# Fitting an antibody Fv to a Microviridae nonstructural protein

This site asks a binder to handle greasy and charged groups side by side. The target, a nonstructural protein from an unclassified member of the Microviridae, presents hydrophobic strand residues beside a helix bearing methionine, serine, arginine and acidic side chains. Covering nonpolar surface is generally favorable, but burying a polar group costs energy unless a new partner replaces the displaced water.

Target sequence: MKHVVCAVRDSAMGAYMRPFFVPSTGMAVRSFSDEVNRKGEDNAIASHPEDYEIWHVADFDDVSGAFVSPDVGCVRLARAKDLVKEAL

Starting antibody Fv: VH: QVQLQESGPGLVKPSETLSLTCTVSGGSVNSYFWNWIRQPPGKGLEWIGYVLVGFLRLYNPSLKSRVSVSVDTSKNQFSLNLGSVTAADTAVYYCAREDDDYDEDDDSSTRTYFDYWGQGTLVTVSS VL: QSALTQPASVSGSPGQSITISCTGTSSDIVNIDGLSWYQQHPGKAPKLMIYDASKRPSGVSNRFSGSKSGNTASLTISGLQAEDEADYYCSSYVDTSKYVFGGGTKLTVL

Folding the sequences together gives this model.
């Protein structure tokens, strides 16, 4: 089975945060949207959505154990600012 | 192949913390959304929250200040803590794996389902 | 109370077909395209029967089928058998970043 490997990118610092496994890019975007809209004091992404993006950085094959880059390189899936729900 | 098993005390006193652990076998806790779901006796199912290992935890707003989920990747486990319990928290507690049917044209997957469940454990809140 | 409404009970005789409905209270919030159905026997964990409104997981009998129309999903059980007597729940991820279950339907096989 193939797992996508995603990471949040801090575009102000130009760095990727620690990557995580997820079954699909769709679930990665949903989890990122959930974090963008999660209330809490320890949530830098929700506090500064203009600075954060969710990226597809690799695929992992759990049969072969291989990490493989996406064919076109790392792919930005979404920007946090575009996922903020207007609840105010 | 994938199996989930809840463990923890079956009796908790009011105002104390309910703590449960789900042990995952036949698969890695590092992938998928891992959920806690509960069912009061004779009642329906209620979603508690999920964890995506390495990224985030999301909780039902009705429980938000009382609930936390933790992960121990070395033991392939995730755990529920529910604080300040009352008799209303008496329920069978299930852990469950969440997956999706991926579609390349779907920008954000909201077509998800719980494909593997633990057997459930009854927790009674009583003095 | 739930964003998903199910009848409290349905009944049928062996060999018949029955249908259990699950209706979203607002089509703007509930995505029935991704709705799932669970079977629960007494004292047992729920079991996934249908996902994405109409798909069957491996190992689930083709007597179970799912469909949708408007904001209503339906679970149909053909060739009803005694072991189909259980509680049935629908579930969906809703637009407010949470999961909801229907109130459940008790199926009685007469």
């Amino acid at each position: 089975m193939k797992h996508v490997v995603c990471a949040v990118r801090d575009s102000a610092m130009g760095a990727y945060m620690r990557p995580f496994f997820v079954p699909s890019t769709g679930m990665a975007v949903r989890s990122f949207s959930d974090e963008v809209n999660r209330k809490g004091e320890d949530n830098a992404i929700a506090s500064h959505p203009e600075d954060y993006e969710i990226w597809h950085v690799a695929d992992f094959d759990d049969v072969s154990g291989a990490f493989v880059s996406p064919d076109v390189g790392c792919v930005r899936l979404a920007r946090a600012k575009d996922l903020v729900k207007e609840a105010l | 192949q994938v199996q989930l098993q809840e463990s923890g005390p079956g009796l908790v006193k009011p105002s104390e913390t309910l703590s449960l652990t789900c042990t995952v076998s036949g698969g890695s806790v590092n992938s998928y959304f891992w959920n806690w779901i509960r069912q009061p006796p004779g009642k329906g199912l209620e979603w508690i929250g999920y964890v995506l290992v390495g990224f985030l935890r999301l909780y039902n707003p009705s429980l938000k200040s009382r609930v936390s989920v933790s992960v121990d990747t070395s033991k392939n486990q995730f755990s529920l803590n529910l604080g300040s319990v009352t008799a209303a928290d008496t329920a069978v507690y299930y852990c469950a794996r969440e997956d999706d049917d991926y579609d390349e044209d779907d920008d954000s997957s909201t077509r998800t389902y719980f494909d593997y469940w633990g057997q459930g454990t009854l927790v009674t809140v009583s003095s | 109370q739930s964003a998903l409404t199910q009848p409290a009970s349905v009944s049928g005789s062996p060999g018949q077909s029955i249908t259990i409905s699950c209706t979203g209270t607002s089509s703007d919030i509930v995505n029935i395209d991704g709705l799932s159905w669970y079977q629960q026997h007494p004292g047992k964990a729920p079991k996934l029967m249908i996902y994405d409104a109409s798909k069957r997981p491996s190992g689930v009998s083709n007597r179970f089928s799912g469909s949708k129309s408007g904001n209503t999903a339906s679970l149909t059980i053909s060739g009803l058998q005694a072991e189909d007597e259980a509680d049935y729940y629908c579930s969906s991820y809703v637009d407010t970043s949470k999961y909801v279950f229907g109130g459940g339907t008790k199926l009685t096989v007469l």

None of these antibodies has been made or assayed, and every structure and binding effect is a prediction. Numbering runs sequentially along each chain, not by an antibody scheme. Antibody residues are labeled heavy or light.

## Step 1. Heavy S31V

Heavy Ser31, in CDR-H1, hydrogen bonds to target His3 and is swapped for valine. Predicted binding is stronger, and this becomes the best design so far.

The valine rests against target His3. An exposed hydrogen bond competes with water, so nonpolar contact may be worth more here.

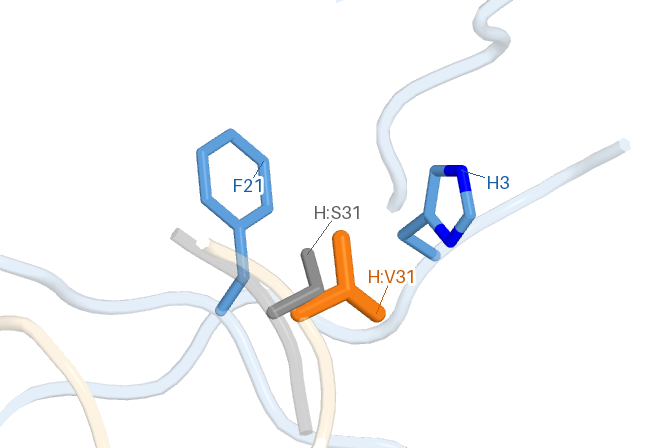
Heavy S31V beside target His3 and Phe21, with the old side chain gray, the new one orange and target residues blue. Only one of the repeated predictions is pictured each time, with dashes for its possible hydrogen bonds; only those that persist from model to model count as bonds in the text.

## Step 2. Heavy V31S and F55H

Heavy Val31, which touches target His3, returns to serine. In CDR-H2, histidine replaces heavy Phe55, which nestles among target Val8, Phe20, Ser31, Phe32 and Glu35. The pair makes predicted binding far weaker and is discarded.

The antibody can no longer be placed reliably on the target, so its new contacts are unknown. Undoing the earlier gain while putting a polar ring in a largely hydrophobic pocket may impose a combined penalty.

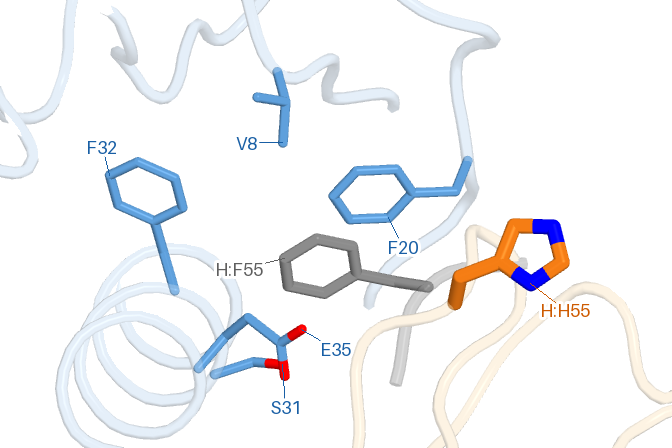
Heavy F55H with target Val8, Phe20, Ser31, Phe32 and Glu35.

## Step 3. Heavy F55H

Now only heavy Phe55 changes, in its pocket between the target's strands and helix. Predicted binding is weaker than for the best design so far, so phenylalanine stays.

Histidine touches target Phe20 and hydrogen bonds to target Ser31, but loses target Val8, Phe32 and Glu35. The new bond apparently cannot repay the lost packing.

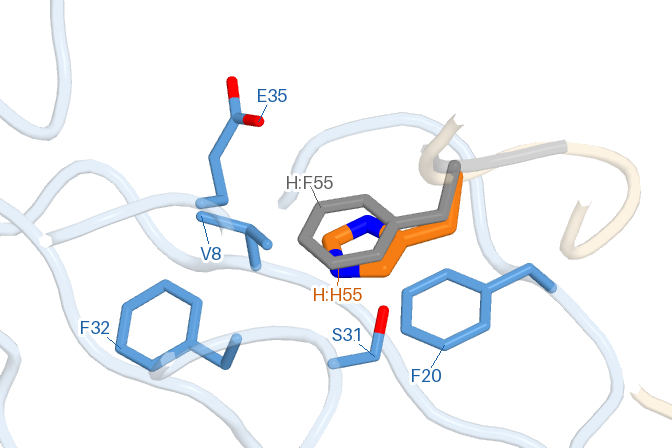
Heavy F55H among target Val8, Phe20, Ser31, Phe32 and Glu35.

## Step 4. Heavy L56S and light Y99W

Heavy Leu56 lies against target Ser31 and Glu35, while light Tyr99 touches and hydrogen bonds to target Arg30. Swapping them for serine and tryptophan strengthens predicted binding, and both swaps carry forward.

Heavy Ser56 hydrogen bonds to target Ser31. Light Trp99 only grazes target Arg30, which regains a hydrogen bond from heavy Thr112 seen in the starting design. A small hydroxyl may suit this polar helix face, though neither swap can be credited separately.

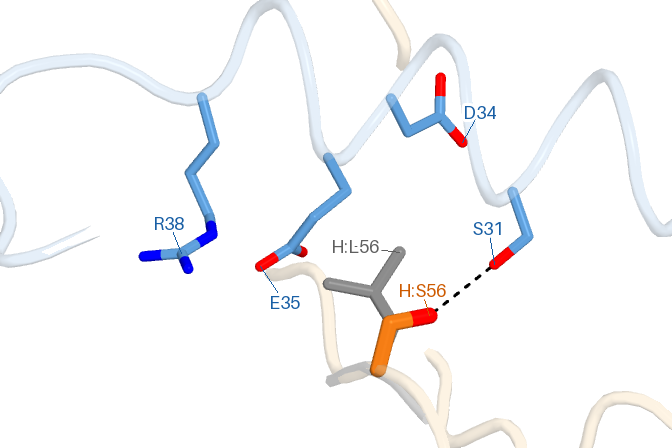
Heavy L56S near target Ser31, Asp34, Glu35 and Arg38.

## Step 5. Heavy F33I

Isoleucine replaces heavy Phe33, whose ring spans target Met27, Arg30 and Ser31. Predicted binding is about the same, and the swap is not adopted.

Isoleucine reaches only target Met27, while heavy Tyr50 gains a hydrogen bond to target Ser31. That bond may offset the loss, or the methionine contact may be the one that matters most.

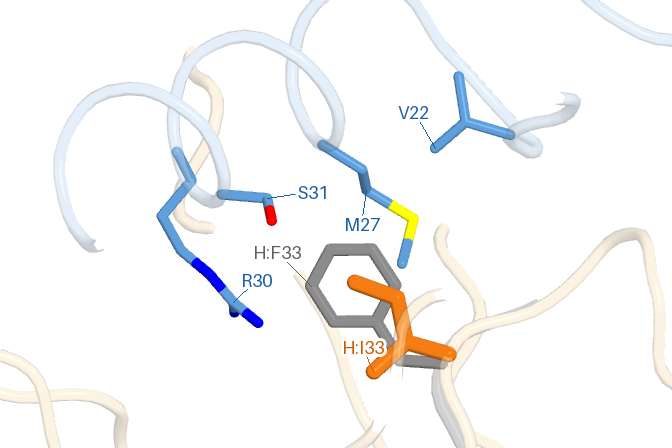
Heavy F33I with target Val22, Met27, Arg30 and Ser31.

## Step 6. Heavy F33Y, D99Y and S109N

Heavy Phe33, on the target helix, gains a hydroxyl. In CDR-H3, tyrosine replaces heavy Asp99, which skims target Pro23 and Met27, and asparagine replaces heavy Ser109, which sits against target Gly26. The result is much weaker predicted binding, and none is kept.

Heavy Tyr33 reaches target Val22 and Pro23 and hydrogen bonds to target Ser31 and the Met27 backbone. However, heavy Tyr99 makes only glancing contact and heavy Asn109 has no stable partner. Heavy Ser56 also loses its bond to target Ser31, and heavy Val31 leaves target Pro23. The new contacts may come at their neighbors' expense, but the responsible swap is uncertain.

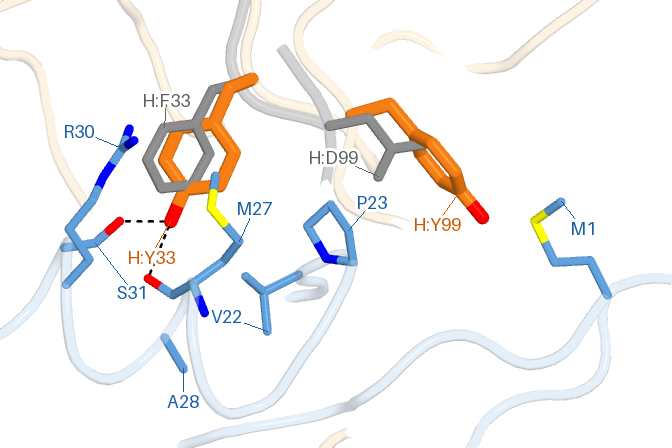
Heavy F33Y and D99Y with target Met1, Val22, Pro23, Met27, Arg30 and Ser31.

## Step 7. Heavy V31S and D100F

Serine replaces heavy Val31, now against target His3 and Pro23. Phenylalanine replaces heavy Asp100, which hydrogen bonds to target Ser24 and touches target Met27. Binding is predicted to weaken, so both are dropped.

Heavy Ser31 bonds to target His3 again. Heavy Phe100 lies on target Pro23 and Ser24 without the aspartate's hydrogen bond, while heavy Asp107 gains backbone bonds with target Thr25. Step 1 suggests that losing valine explains at least part of the decline.

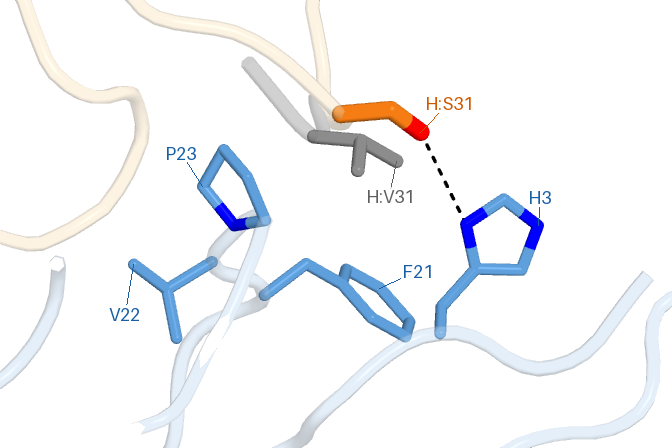
Heavy V31S beside target His3, Phe21, Val22 and Pro23.

## Step 8. Heavy F33Y, F55L and Y102D

These swaps alter heavy Phe33 on the target helix, heavy Phe55 in the pocket, and heavy Tyr102 against target Ser24. Predicted binding is far weaker, leaving the best design so far unchanged.

Heavy Tyr33 repeats its contacts from step 6. Heavy Leu55 falls short of target Val8 and Glu35, heavy Asp102 finds no lasting contact, and heavy Val31 and Tyr32 lose their hold. An underfilled pocket is one plausible cause, and tyrosine disturbing CDR-H1 is another.

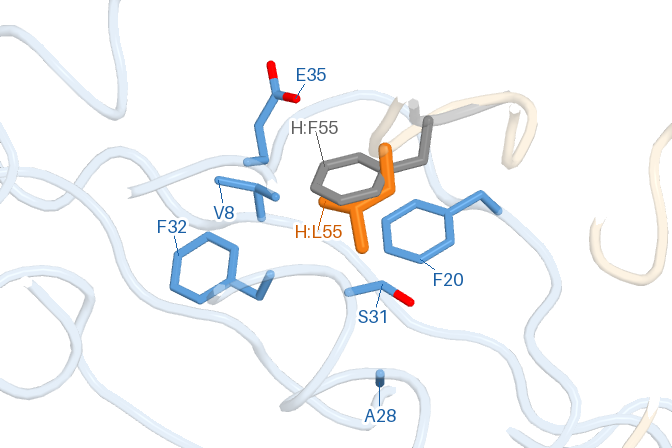
Heavy F55L among target Val8, Phe20, Ala28, Ser31, Phe32 and Glu35.

## Step 9. Heavy D107Y

Heavy Asp107, which just brushes target Gly26, becomes tyrosine. Predicted binding hardly moves, and aspartate remains.

The ring settles against target Thr25, while heavy Val31 loses target Pro23. These changes may cancel, or this peripheral contact may be worth little.

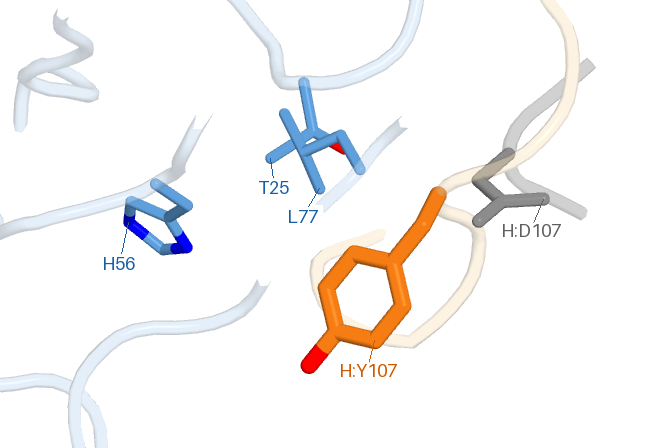
Heavy D107Y with target Thr25, His56 and Leu77.

## Step 10. Heavy F33V and D99I

Valine replaces heavy Phe33 over target Met27, Arg30 and Ser31, and isoleucine replaces heavy Asp99 at the fringe of target Pro23 and Met27. Together they weaken predicted binding and are set aside.

Heavy Val33 keeps only target Met27, and heavy Ile99 stays marginal. Light Asp95 and Lys98 form salt bridges to target Lys85 and Asp34, respectively, but hydrogen bonds to those target residues disappear. Since isoleucine is tolerated at heavy position 33, valine may be too small, or the cost may lie with heavy Ile99.

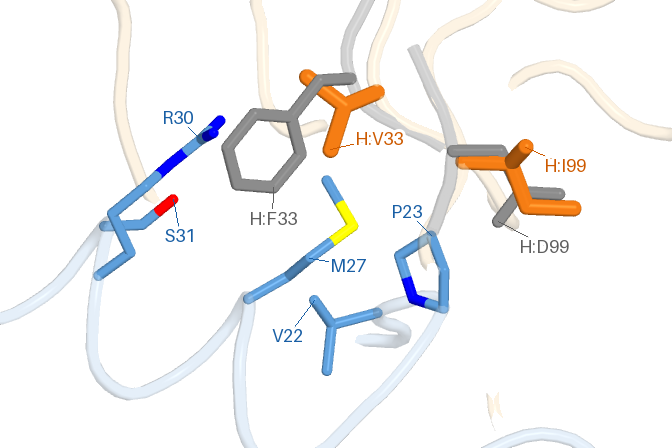
Heavy F33V and D99I with target Val22, Pro23, Met27, Arg30 and Ser31.

## Step 11. Light Y93Q

Light Tyr93, in CDR-L3, lies across target Arg30 and Asp34 and hydrogen bonds to the latter. With glutamine in its place, predicted binding is weaker, so tyrosine is retained.

Glutamine hydrogen bonds to target Arg30 but gives up target Asp34. Tyrosine probably suits this charged pair because its ring can cover the arginine while its hydroxyl reaches the carboxylate.

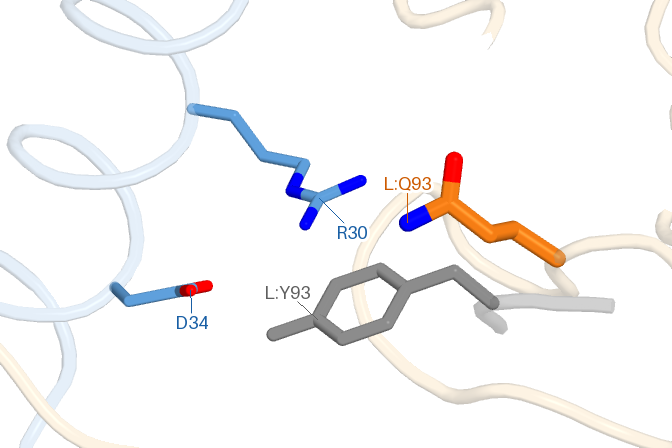
Light Y93Q beside target Arg30 and Asp34.

## Step 12. Heavy L58I, D99S and S108Y

Heavy Leu58, against target Asp34 and Arg38, becomes isoleucine. Heavy Asp99, grazing target Pro23 and Met27, becomes serine, and heavy Ser108, scarcely reaching target Gly26, becomes tyrosine. Stronger predicted binding makes this the best design so far, with all three swaps kept.

Heavy Tyr108 covers target Val29 and Arg30, and heavy Ser109 forms a backbone-to-backbone hydrogen bond with target Gly26. Heavy Tyr50 adds a bond to target Ser31. Heavy Ile58 touches only target Asp34, and heavy Ser99 remains peripheral. Better coverage of the helix is a likely explanation, although no swap is isolated.

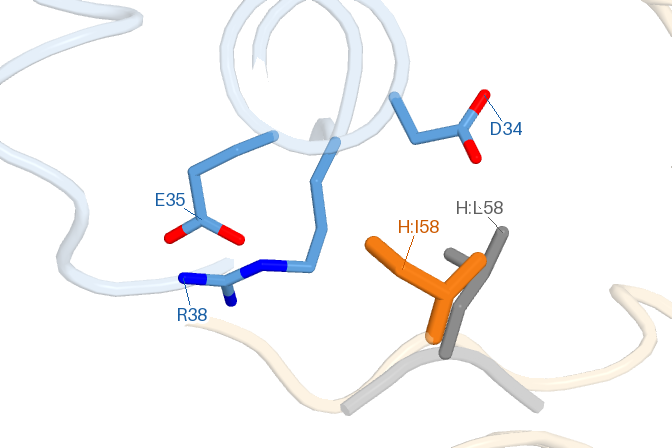
Heavy L58I near target Asp34, Glu35 and Arg38.

## Step 13. Heavy F55V and S109T, light Y93H

Valine replaces heavy Phe55, whose pocket now includes target Ile45. Threonine replaces heavy Ser109 at target Gly26, and histidine replaces light Tyr93 at target Arg30 and Asp34. Predicted binding weakens sharply, and the set is rejected.

Heavy Val55 touches only target Phe20, and heavy Thr109 loses the backbone bond. Light His93 engages target Arg30 but, like glutamine, misses target Asp34. Each loss probably contributes.

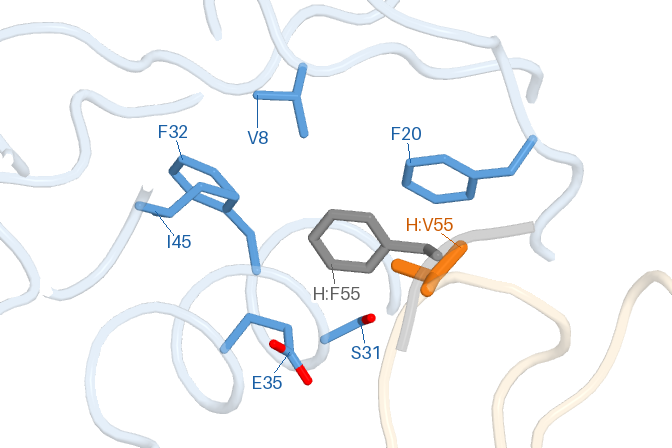
Heavy F55V among target Val8, Phe20, Ser31, Phe32, Glu35 and Ile45.

## Step 14. Heavy Y108F

This swap removes the hydroxyl from heavy Tyr108, which rests on target Val29 and Arg30. There is little change in predicted binding, and tyrosine stays.

Phenylalanine keeps target Val29 and trades target Arg30 for Ser33. The hydroxyl appears dispensable, suggesting that any benefit here comes from the ring.

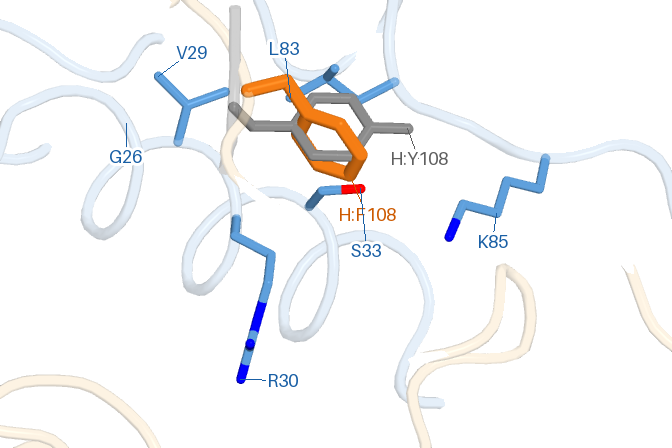
Heavy Y108F with target Gly26, Val29, Arg30, Ser33, Leu83 and Lys85.

## Step 15. Heavy Y32F, L52P and S56D

Heavy Tyr32 touches target Pro23, heavy Leu52 touches target Phe20, and heavy Ser56 hydrogen bonds to target Ser31. Changing them to phenylalanine, proline and aspartate leaves predicted binding far weaker, and none carries forward.

No dependable bound arrangement emerges, so contacts cannot explain the result. Proline might distort CDR-H2, and aspartate might be repelled by target Glu35.

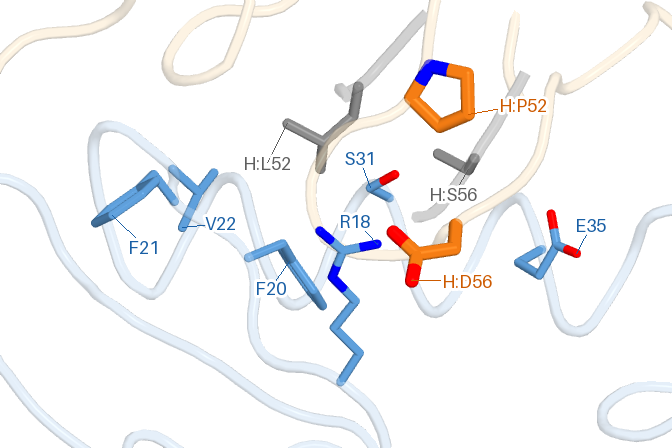
Heavy S56D and L52P, laid onto the earlier design's pose, with target Arg18, Phe20, Phe21, Val22, Ser31 and Glu35.

## Step 16. Heavy D100I

Isoleucine replaces heavy Asp100, which hydrogen bonds to target Ser24 and leans on target Met27. Predicted binding is weaker, so aspartate is kept.

Isoleucine preserves the methionine contact but cannot make the bond, and heavy Tyr102 shifts from target Ser24 to Pro23. Consistent with step 7, this position seems to need a hydrogen bond partner for the serine.

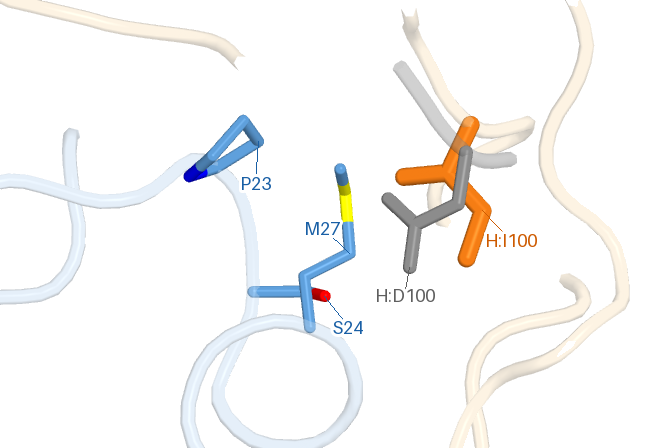
Heavy D100I beside target Pro23, Ser24 and Met27.

## The resulting design

The best design overall comes from step 12 and has far stronger predicted binding than the start, with a confidently modelled interface. It carries heavy S31V, L56S, L58I, D99S and S108Y, plus light Y99W.

Final sequence: VH: QVQLQESGPGLVKPSETLSLTCTVSGGSVNVYFWNWIRQPPGKGLEWIGYVLVGFSRIYNPSLKSRVSVSVDTSKNQFSLNLGSVTAADTAVYYCARESDDYDEDDDYSTRTYFDYWGQGTLVTVSS VL: QSALTQPASVSGSPGQSITISCTGTSSDIVNIDGLSWYQQHPGKAPKLMIYDASKRPSGVSNRFSGSKSGNTASLTISGLQAEDEADYYCSSYVDTSKWVFGGGTKLTVL

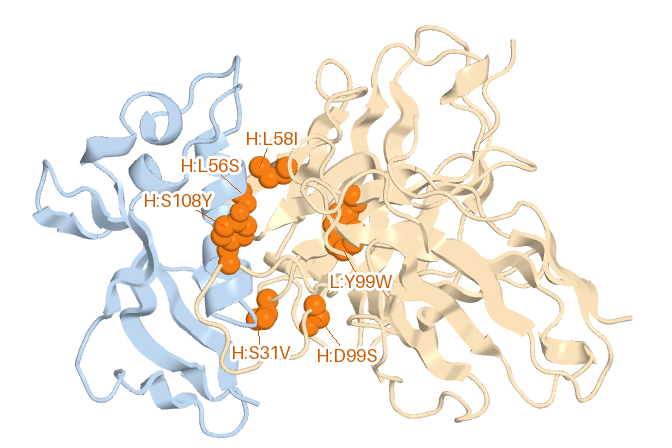
The whole final complex, with the target pale blue, the binder pale orange and side chains that differ from the start as orange spheres.

## What this target wants from a binder

The predictions favor phenylalanine at heavy position 55, filling the pocket around target Val8, Phe20 and Phe32, and valine at heavy position 31 against target His3. Heavy position 33 accepts phenylalanine or isoleucine over target Met27. Tyrosine and phenylalanine serve about equally at heavy position 108 over target Val29.

Around this packing, they favor well-placed polar partners: heavy Asp100 for target Ser24, and light Tyr93 for target Arg30 and Asp34. The final model also pairs heavy Glu98 and Thr112 with target Arg30, heavy Tyr50 and Ser56 with target Ser31, and the heavy Ser109 backbone with target Gly26, although their separate contributions are untested.

The predictions disfavor a smaller or more polar residue at heavy position 55, a hydrophobe at heavy position 100, and a side chain at light position 93 that cannot reach target Asp34. Heavy Tyr33, Pro52 and Asp56 also deserve caution, though each appears only alongside other swaps. New contacts look most promising when they leave the pocket filled and the existing polar partnerships intact.